Student: A phenylalanine sits on a helix in this site on the bacterial mRNA interferase HigB, with a lysine and an arginine nearby. What does a nanobody need in order to fit there?

The target sequence: MHIISQKKLRDFWTIQPKAELDLRKWYAFVRRCHWRNSADIKAVFATASFFRGNRVVFNIGGNNFRLVVKMVYQSFRVYVRFVGTHAEYDRIDAETI

The starting nanobody: EVQLVESGGGLVQAGGFLRLSCELRGSISDLDPIAWFRQAPGKEREFVAGMVLETNYAEFVKGRFTISRDNAKSTVYLQMSSLKPEDTAIYFCARARTIGNMGRPSEYDYWGRGTQVTVSS

Predicted starting complex, target first:
């Protein structure tokens, strides 16, 4: 997958160092994936949630952090929309952010 | 070069327990998907459990089997409990570098030789 962009991940882990290792692993692994649909994602990330508009929410560092992406399966692209604590995630709308 | 070596299979009575081991030898990253598959006589290989960043289980084994990884020992385990005669199969571990769907055998580039599990009634 082509991930757009690592900068949003780096900006978050600069202020939240506890997220860095798990976000780096997520980034490194997902770049090697070839996902065509949500079932491919669910087969690897059993705890992922799926929303309208090809939105996916990943659990990072167990239940500590949330990563919201928008998928464009036809071009194998993953757009990072939000990364934060679970408390910060409760204040956003995963479908529109 | 990669090699996967399974062990821990055997004969067990229904309701019993086994722990399978898959030793990971060679150039294998902790970001490489590792999965257990099984093949019963006359059937296709089917996904049992897999992991890379999270663990995943086939529905037919959910709650009975646990996959885990010890990176210090370069070993992936399948802890099997509440074994049933229909769990009788050759169990294989497999590694992938890239993945589309973890449940597909064709996604995996290296396979162990397998270990036989036989569950008697």
């Amino acid at each position: 997958m082509h991930i757009i962009s690592q900068k949003k991940l780096r900006d978050f882990w600069t202020i939240q160092p506890k997220a860095e290792l798990d976000l780096r692993k997520w980034y490194a692994f997902v770049r090697r994936c070839h996902w065509r649909n949500s079932a491919d994602i669910k087969a690897v990330f059993a705890t992922a949630s799926f929303f309208r508009g090809n939105r996916v929410v990943f659990n990072i560092g167990g239940n500590n952090f949330r990563l919201v992406v928008k998928m464009v399966y036809q071009s194998f692209r993953v757009y990072v929309r939000f990364v934060g604590t679970h408390a910060e995630y409760d204040r956003i709308d995963a479908e529109t952010i | 070069e990669v090699q996967l070596v399974e062990s821990g299979g055997g004969l067990v009575q229904a309701g019993g327990f086994l722990r399978l081991s898959c030793e990971l030898r060679g150039s294998i990253s902790d970001l490489d998907p590792i999965a257990w598959f099984r093949q019963a006589p006359g059937k296709e290989r089917e996904f049992v459990a897999g992991m890379v960043l999270e663990t995943n289980y086939a529905e037919f084994v959910k709650g009975r089997f646990t996959i885990s990884r010890d990176n210090a020992k370069s070993t992936v385990y399948l802890q099997m409990s509440s074994l049933k005669p229909e769990d009788t199969a050759i169990y294989f571990c497999a590694r992938a570098r890239t993945i589309g769907n973890m449940g597909r055998p064709s996604e995996y580039d290296y396979w162990g030789r397998g270990t036989q599990v036989t569950v008697s009634s």

Tutor: We can work that out by comparing each design with the reference, the best one so far. Every structure and binding outcome here comes from calculation, with nothing measured. Numbering runs sequentially along each chain, without an antibody scheme.

At the start, the binder's CDR1 forms salt bridges from D30 to target K25 and from D32 to target R32. CDR2 runs from the phenylalanine, F29, to the target loop at F45, A46 and T47, while CDR3 reaches target H34 and D40.

Student: What does P33M+N56L+I99L do? Binder P33 and I99 rest against F29, I99 shares a backbone hydrogen bond with H34, and N56 bonds to the backbone of A43 and V44.

Tutor: Predicted binding is much weaker, and the start remains the reference. No reliable pose emerges. Leucine cannot make the side-chain hydrogen bonds of N56, which may matter, but the replacements cannot be judged separately.

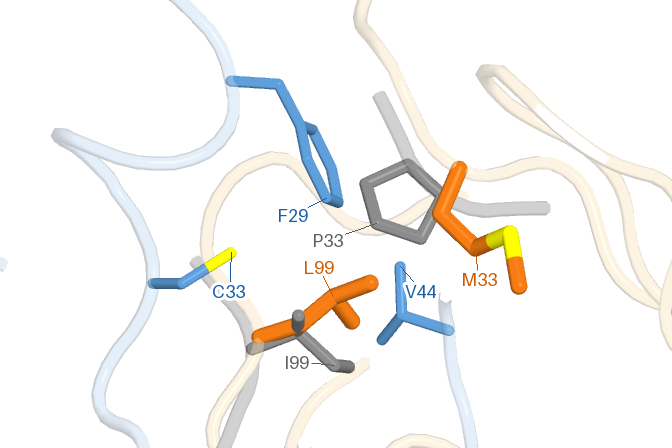
I99L and P33M near target F29, C33 and V44, with old side chains in gray, new ones in orange and target residues in blue. Throughout, dashed lines are the polar contacts of just the one model drawn; some don't hold up in repeat predictions, and the text doesn't count them.

Student: And E54N? This CDR2 glutamate lies against F45 and T47, hydrogen-bonding to T47 and to the backbone of A46 and T47.

Tutor: The calculation strongly disfavors it and cannot place the binder with confidence. Asparagine is shorter and neutral, so it probably lacks the reach and the carboxylate that suit those backbone NH groups.

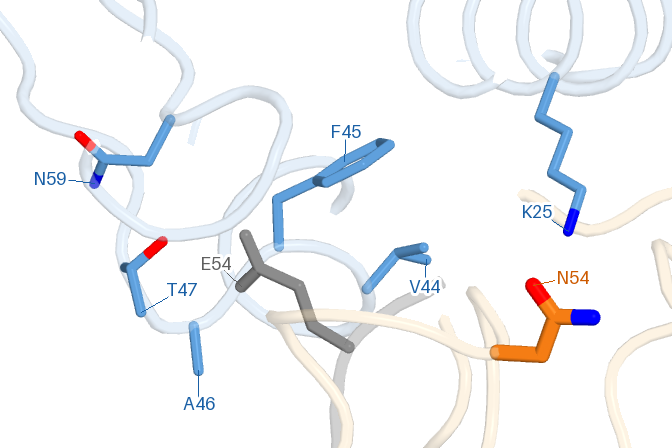
E54N laid onto the earlier design's pose, near target F45, A46 and T47.

Student: How about S29D+I99S+G103K? Binder S29 and G103 have no steady partners, and I99 meets F29 and H34.

Tutor: Predicted binding is stronger, and this becomes the reference. D29 forms a salt bridge with target R32, and K103 leans on A43. S99 gives up F29 but keeps the bond to H34, which needs only backbone. Binder L31 gains contact with A28, while L31 and R97 lose their backbone bonds to R32, and R97's positive charge is no longer close to it. Better charge pairing is a plausible reason, though no single replacement can take the credit.

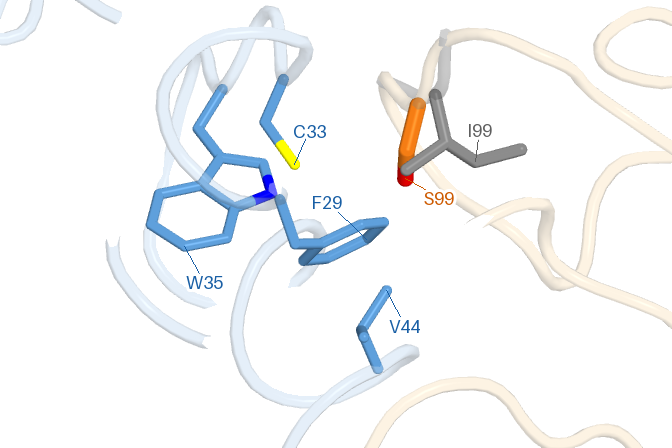
I99S beside target F29, C33, W35 and V44.

Student: What happens with M102A, where the CDR3 methionine presses against target V44?

Tutor: It is expected to enhance affinity, so A102 joins the reference. Alanine only grazes A43 and V44, but binder V52 now reaches V44 and S99 meets F29. Removing a bulky side chain seems to let its neighbors settle closer.

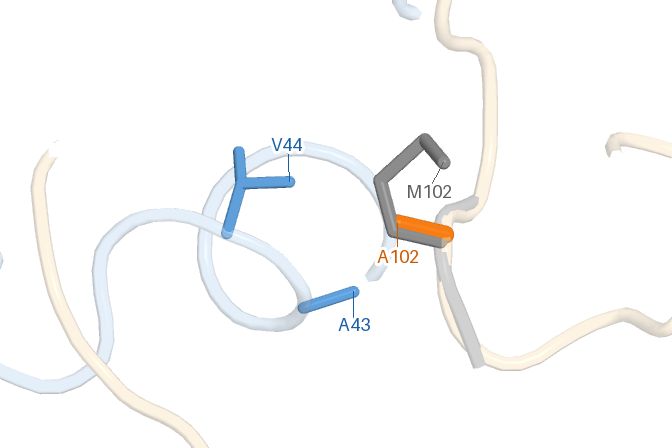
M102A next to target A43 and V44.

Student: And T98S? That CDR3 threonine just brushes R32 and H34.

Tutor: Predicted binding is essentially unchanged, and the reference keeps T98. Serine brushes the same residues, so the missing methyl group apparently contributes little here.

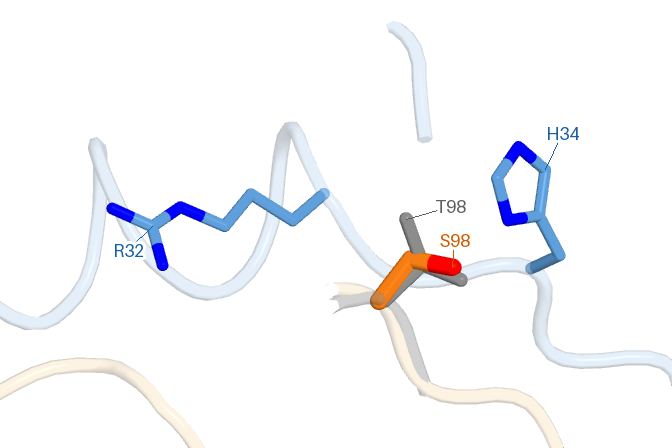
T98S near target R32 and H34.

Student: Take D29T+L31E+L53P. Binder D29 pairs with R32, L31 lies along K25, A28 and R32, and L53 nestles among K25, W26, F29 and F45.

Tutor: A large drop in affinity is predicted, with no dependable pose. The design removes a charge partner for R32 and both leucines, and proline may also distort CDR2. Any of these could be responsible.

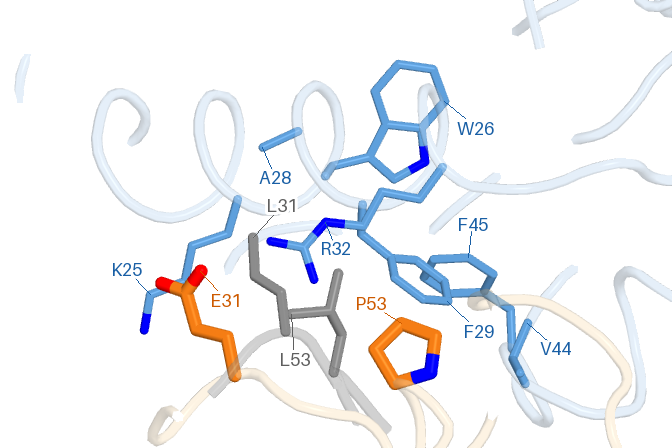
L53P and L31E laid onto the earlier design's pose, near target K25, W26, A28, F29, R32 and F45.

Student: What about D29Q+D32S+G100L? Both binder aspartates form salt bridges with R32, and G100 skims H34, W35 and D40.

Tutor: This is heavily disfavored, and the binder's position is left uncertain. Neutral side chains cannot balance the arginine as the aspartates do. That is a likely cost, although leucine might also strain the CDR3 loop where glycine gives it freedom.

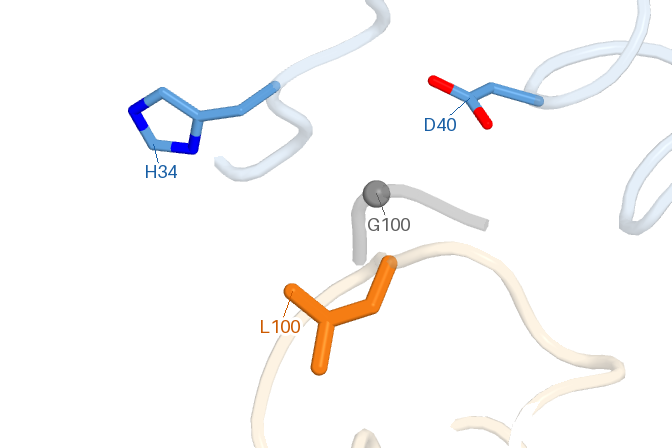
G100L near target H34 and D40.

Student: How does N56L fare alone? In the current reference, the asparagine hydrogen-bonds to the backbone of target K42 and A43.

Tutor: Predicted binding is far weaker. Leucine does touch A43, V44 and A46, but it cannot donate hydrogen bonds to the carbonyls exposed at the end of that helix. Binder R97 regains its backbone bond to R32, while L31 slips off K25 and R32, and E54 loses its close fit against T47. Nonpolar contact appears a poor exchange for the amide.

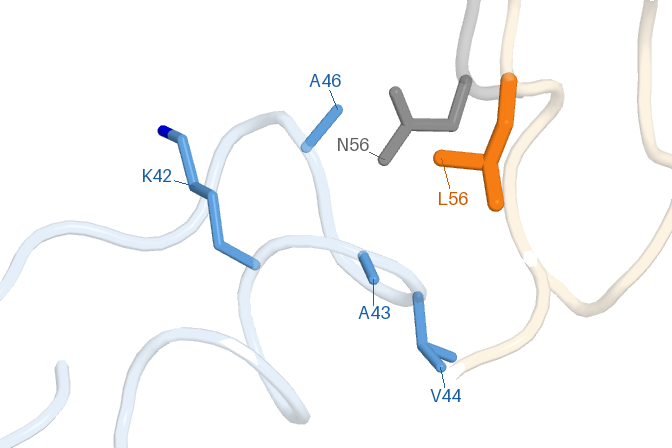
N56L beside target K42, A43, V44 and A46.

Student: And D29E+R97P+G100F? D29 has its salt bridge, binder R97 sits near the like-charged target R32, and G100 makes only glancing contacts.

Tutor: It is expected to reduce affinity sharply. F100 lies against H34 and R36, and the backbones of P97 and L31 bond to R32, but E29 hardly reaches that arginine. The close contacts of L31 with R32, V52 with V44 and S99 with F29 also disappear. Keeping a negative charge does not guarantee keeping a salt bridge, though the CDR3 replacements may be what shifts the fit.

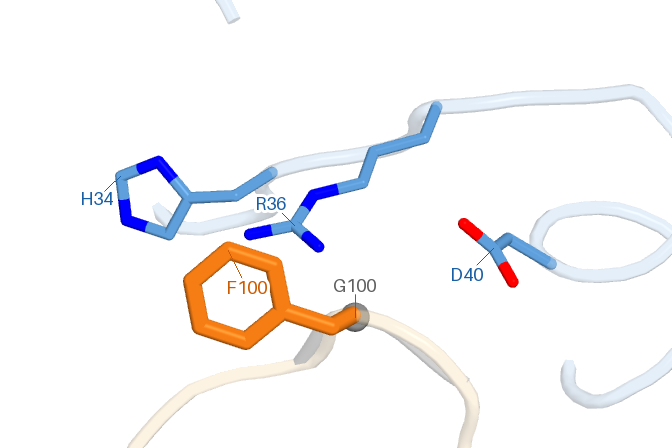
G100F near target H34, R36 and D40.

Student: What does E54F do to the glutamate's hold on F45, A46 and T47?

Tutor: Predicted binding falls steeply, and no convincing pose is found. An aromatic ring offers bulk but cannot replace those hydrogen bonds. Together with E54N, this suggests that the loop needs an acceptor with glutamate's length, charge or both.

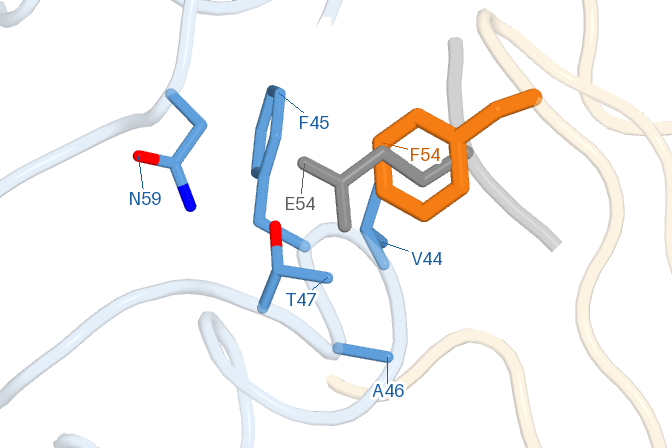
E54F near target V44, F45, A46, T47 and N59.

Student: Consider L31S+R97E+T98M. L31 covers K25, A28 and R32, R97 is close to R32, and T98 lightly touches R32 and H34.

Tutor: The calculation disfavors it by a wide margin and gives no trustworthy arrangement. Reversing the charge at 97 looks helpful on paper, but the design also shrinks L31 and enlarges T98. Lost coverage of the helix is one possible cause.

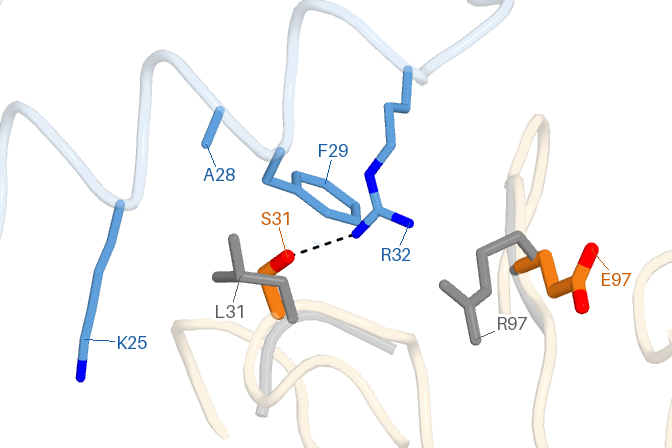
L31S and R97E near target K25, A28, F29 and R32.

Student: And N101Y? This CDR3 asparagine sits against target D40 and hydrogen-bonds to it.

Tutor: Much weaker binding is predicted. Tyrosine lies on A43 and V44 instead of engaging D40. Binder S99 loses its backbone bond to H34, N56 its bond to K42, and V52 its contact with V44. The ring probably crowds the same region that M102A seems to relieve.

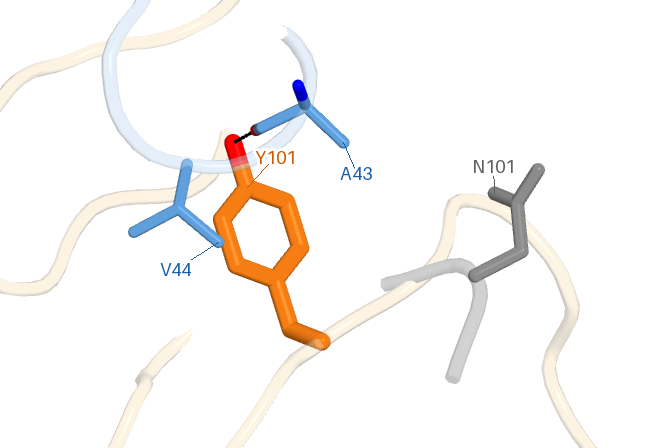
N101Y near target A43 and V44, with the old binder laid onto the new pose.

Student: What about D32G+T98Y+E107S? Binder D32 pairs with target R32, T98 is at the edge of R32 and H34, and E107 has no regular contact.

Tutor: Affinity is expected to drop greatly, and the pose is unresolved. Losing the salt bridge may contribute, as may putting a large ring beside R32, but their effects cannot be separated.

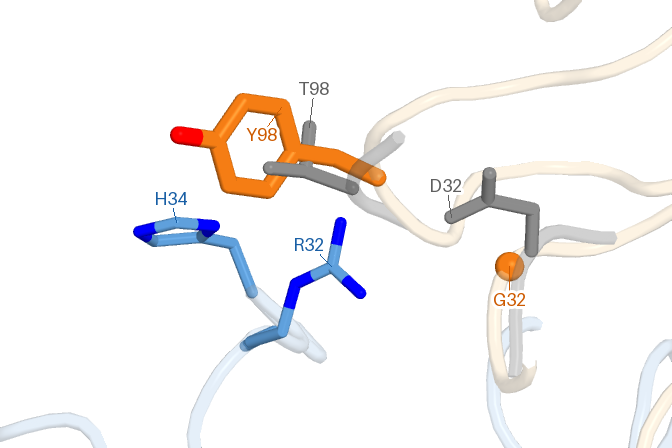
T98Y and D32G near target R32 and H34.

Student: How does P33F compare, given that this CDR1 proline rests on F29?

Tutor: Predicted binding stays about level, so the reference keeps proline. The new ring meets V44 rather than F29. Binder V52 loses V44, S99 loses F29, and N101 sits less snugly on D40. It looks like an even trade of contacts.

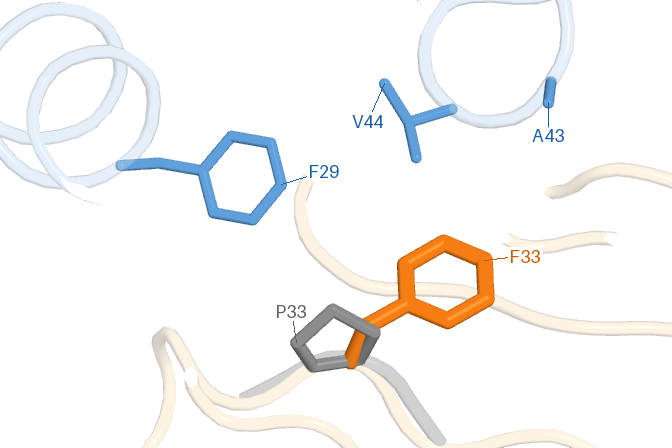
P33F near target F29, A43 and V44.

Student: And L31E+V52S+S99V? L31 lies along the K25 to R32 stretch, V52 touches F29 and V44, and S99 meets F29 and the H34 backbone.

Tutor: It is strongly disfavored. E31 ends up against F29 without forming a salt bridge, S52 retains only F29, and V99 keeps only the H34 bond. The bridge from D29 to R32 also goes. Putting polar groups against an aromatic surface may be costly, although none of these replacements is isolated.

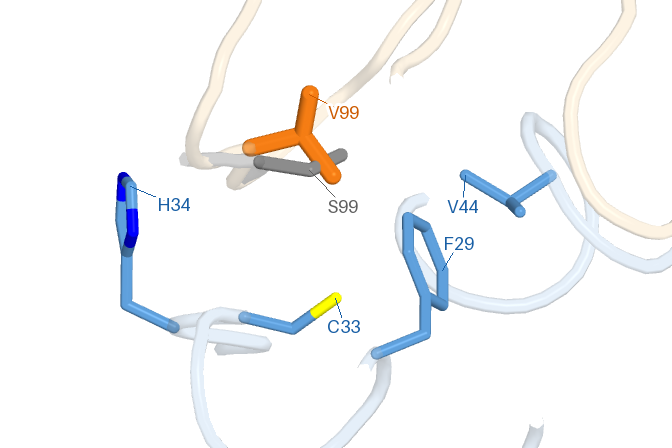
S99V near target F29, C33, H34 and V44.

Student: What happens with L53Y, where the leucine fits among K25, W26, F29 and F45?

Tutor: Predicted binding is a great deal weaker. Tyrosine keeps those neighbors and adds a hydrogen bond to the backbone of target D22, yet binder P33 and S99 both lose F29. The larger ring may prop the surfaces apart, at a cost the new bond cannot repay.

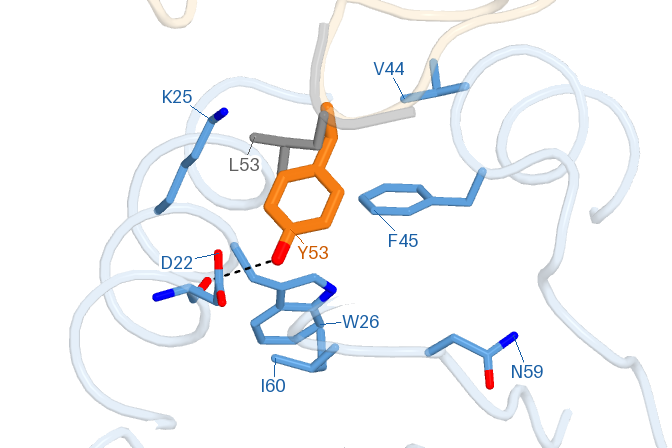
L53Y among target D22, K25, W26 and F45.

Student: And P33I, again replacing the proline that lies on F29?

Tutor: The calculation favors it, and I33 enters the reference. Isoleucine stays on F29, L31 recovers its backbone bond to R32, and T98 closes in on that arginine, although V52 leaves V44 and S99 leaves F29. A branched aliphatic side chain may suit F29 while letting CDR1 adjust, whereas phenylalanine at this position meets V44 instead.

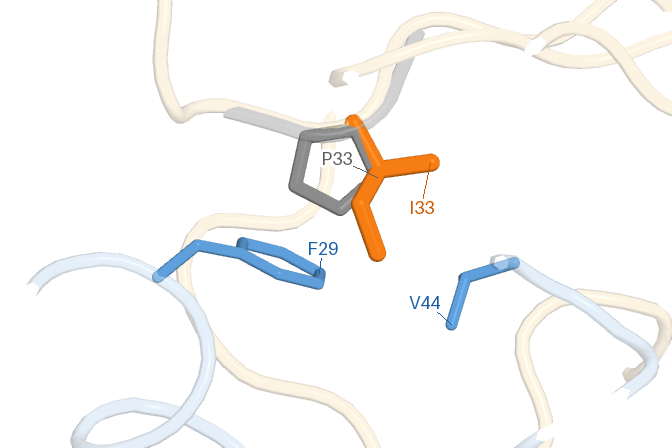
P33I beside target F29 and V44.

Student: What about N56T+R97D+G100K? N56 bonds to the K42 and A43 backbone, R97 lies against R32, and G100 skims H34, W35 and D40.

Tutor: It is expected to reduce affinity, so the reference stands. T56 keeps the A43 bond and touches V44 and A46, but loses K42. D97 scarcely meets R32, while K100 rests on H34 and S99 on C33. T98 loosens from R32, and N101 from D40. Those losses may outweigh the gains, especially as D97 forms no salt bridge.

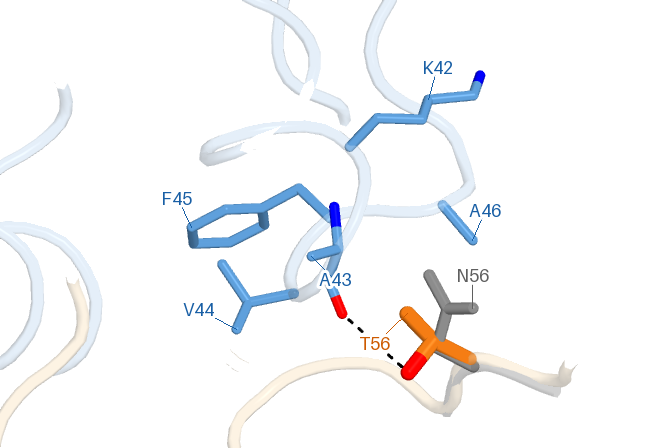
N56T near target K42, A43, V44, F45 and A46.

Student: Which design comes out best overall?

Tutor: The one carrying S29D+P33I+I99S+M102A+G103K. Its predicted binding is far stronger than the start's, and its interface is modelled with confidence.

Its sequence: EVQLVESGGGLVQAGGFLRLSCELRGSIDDLDIIAWFRQAPGKEREFVAGMVLETNYAEFVKGRFTISRDNAKSTVYLQMSSLKPEDTAIYFCARARTSGNAKRPSEYDYWGRGTQVTVSS

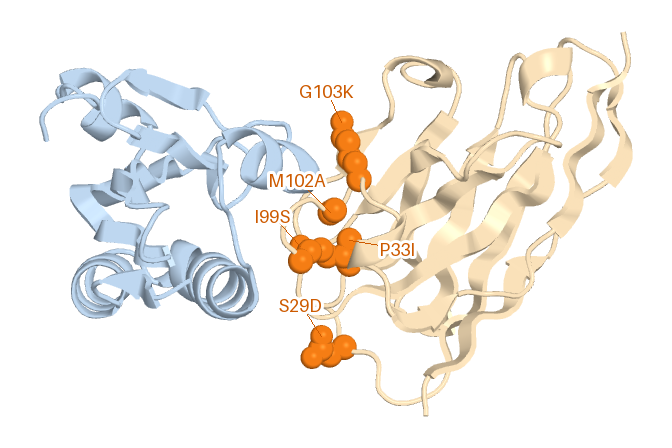
The whole final complex, with the target in pale blue, the binder in pale orange and side chains that differ from the start as orange spheres.

Student: So what does this target want from a binder?

Tutor: The predictions favor acidic CDR1 side chains facing its basic helix, with binder D30 at K25, and D29 and D32 at R32, though none is tested alone. Around target F29 and the neighboring helix surface, they favor moderately sized aliphatic residues: L31, I33, V52 and L53.

Along the target's K42 to T47 stretch, they favor well-placed hydrogen bonds from binder E54 and N56. In CDR3, they favor N101 against D40, a backbone bond from position 99 to H34, and a small side chain at 102. The replacements to avoid are those that strip these polar contacts or put a bulky ring at 53 or 101, since added contact there comes with weaker predicted binding.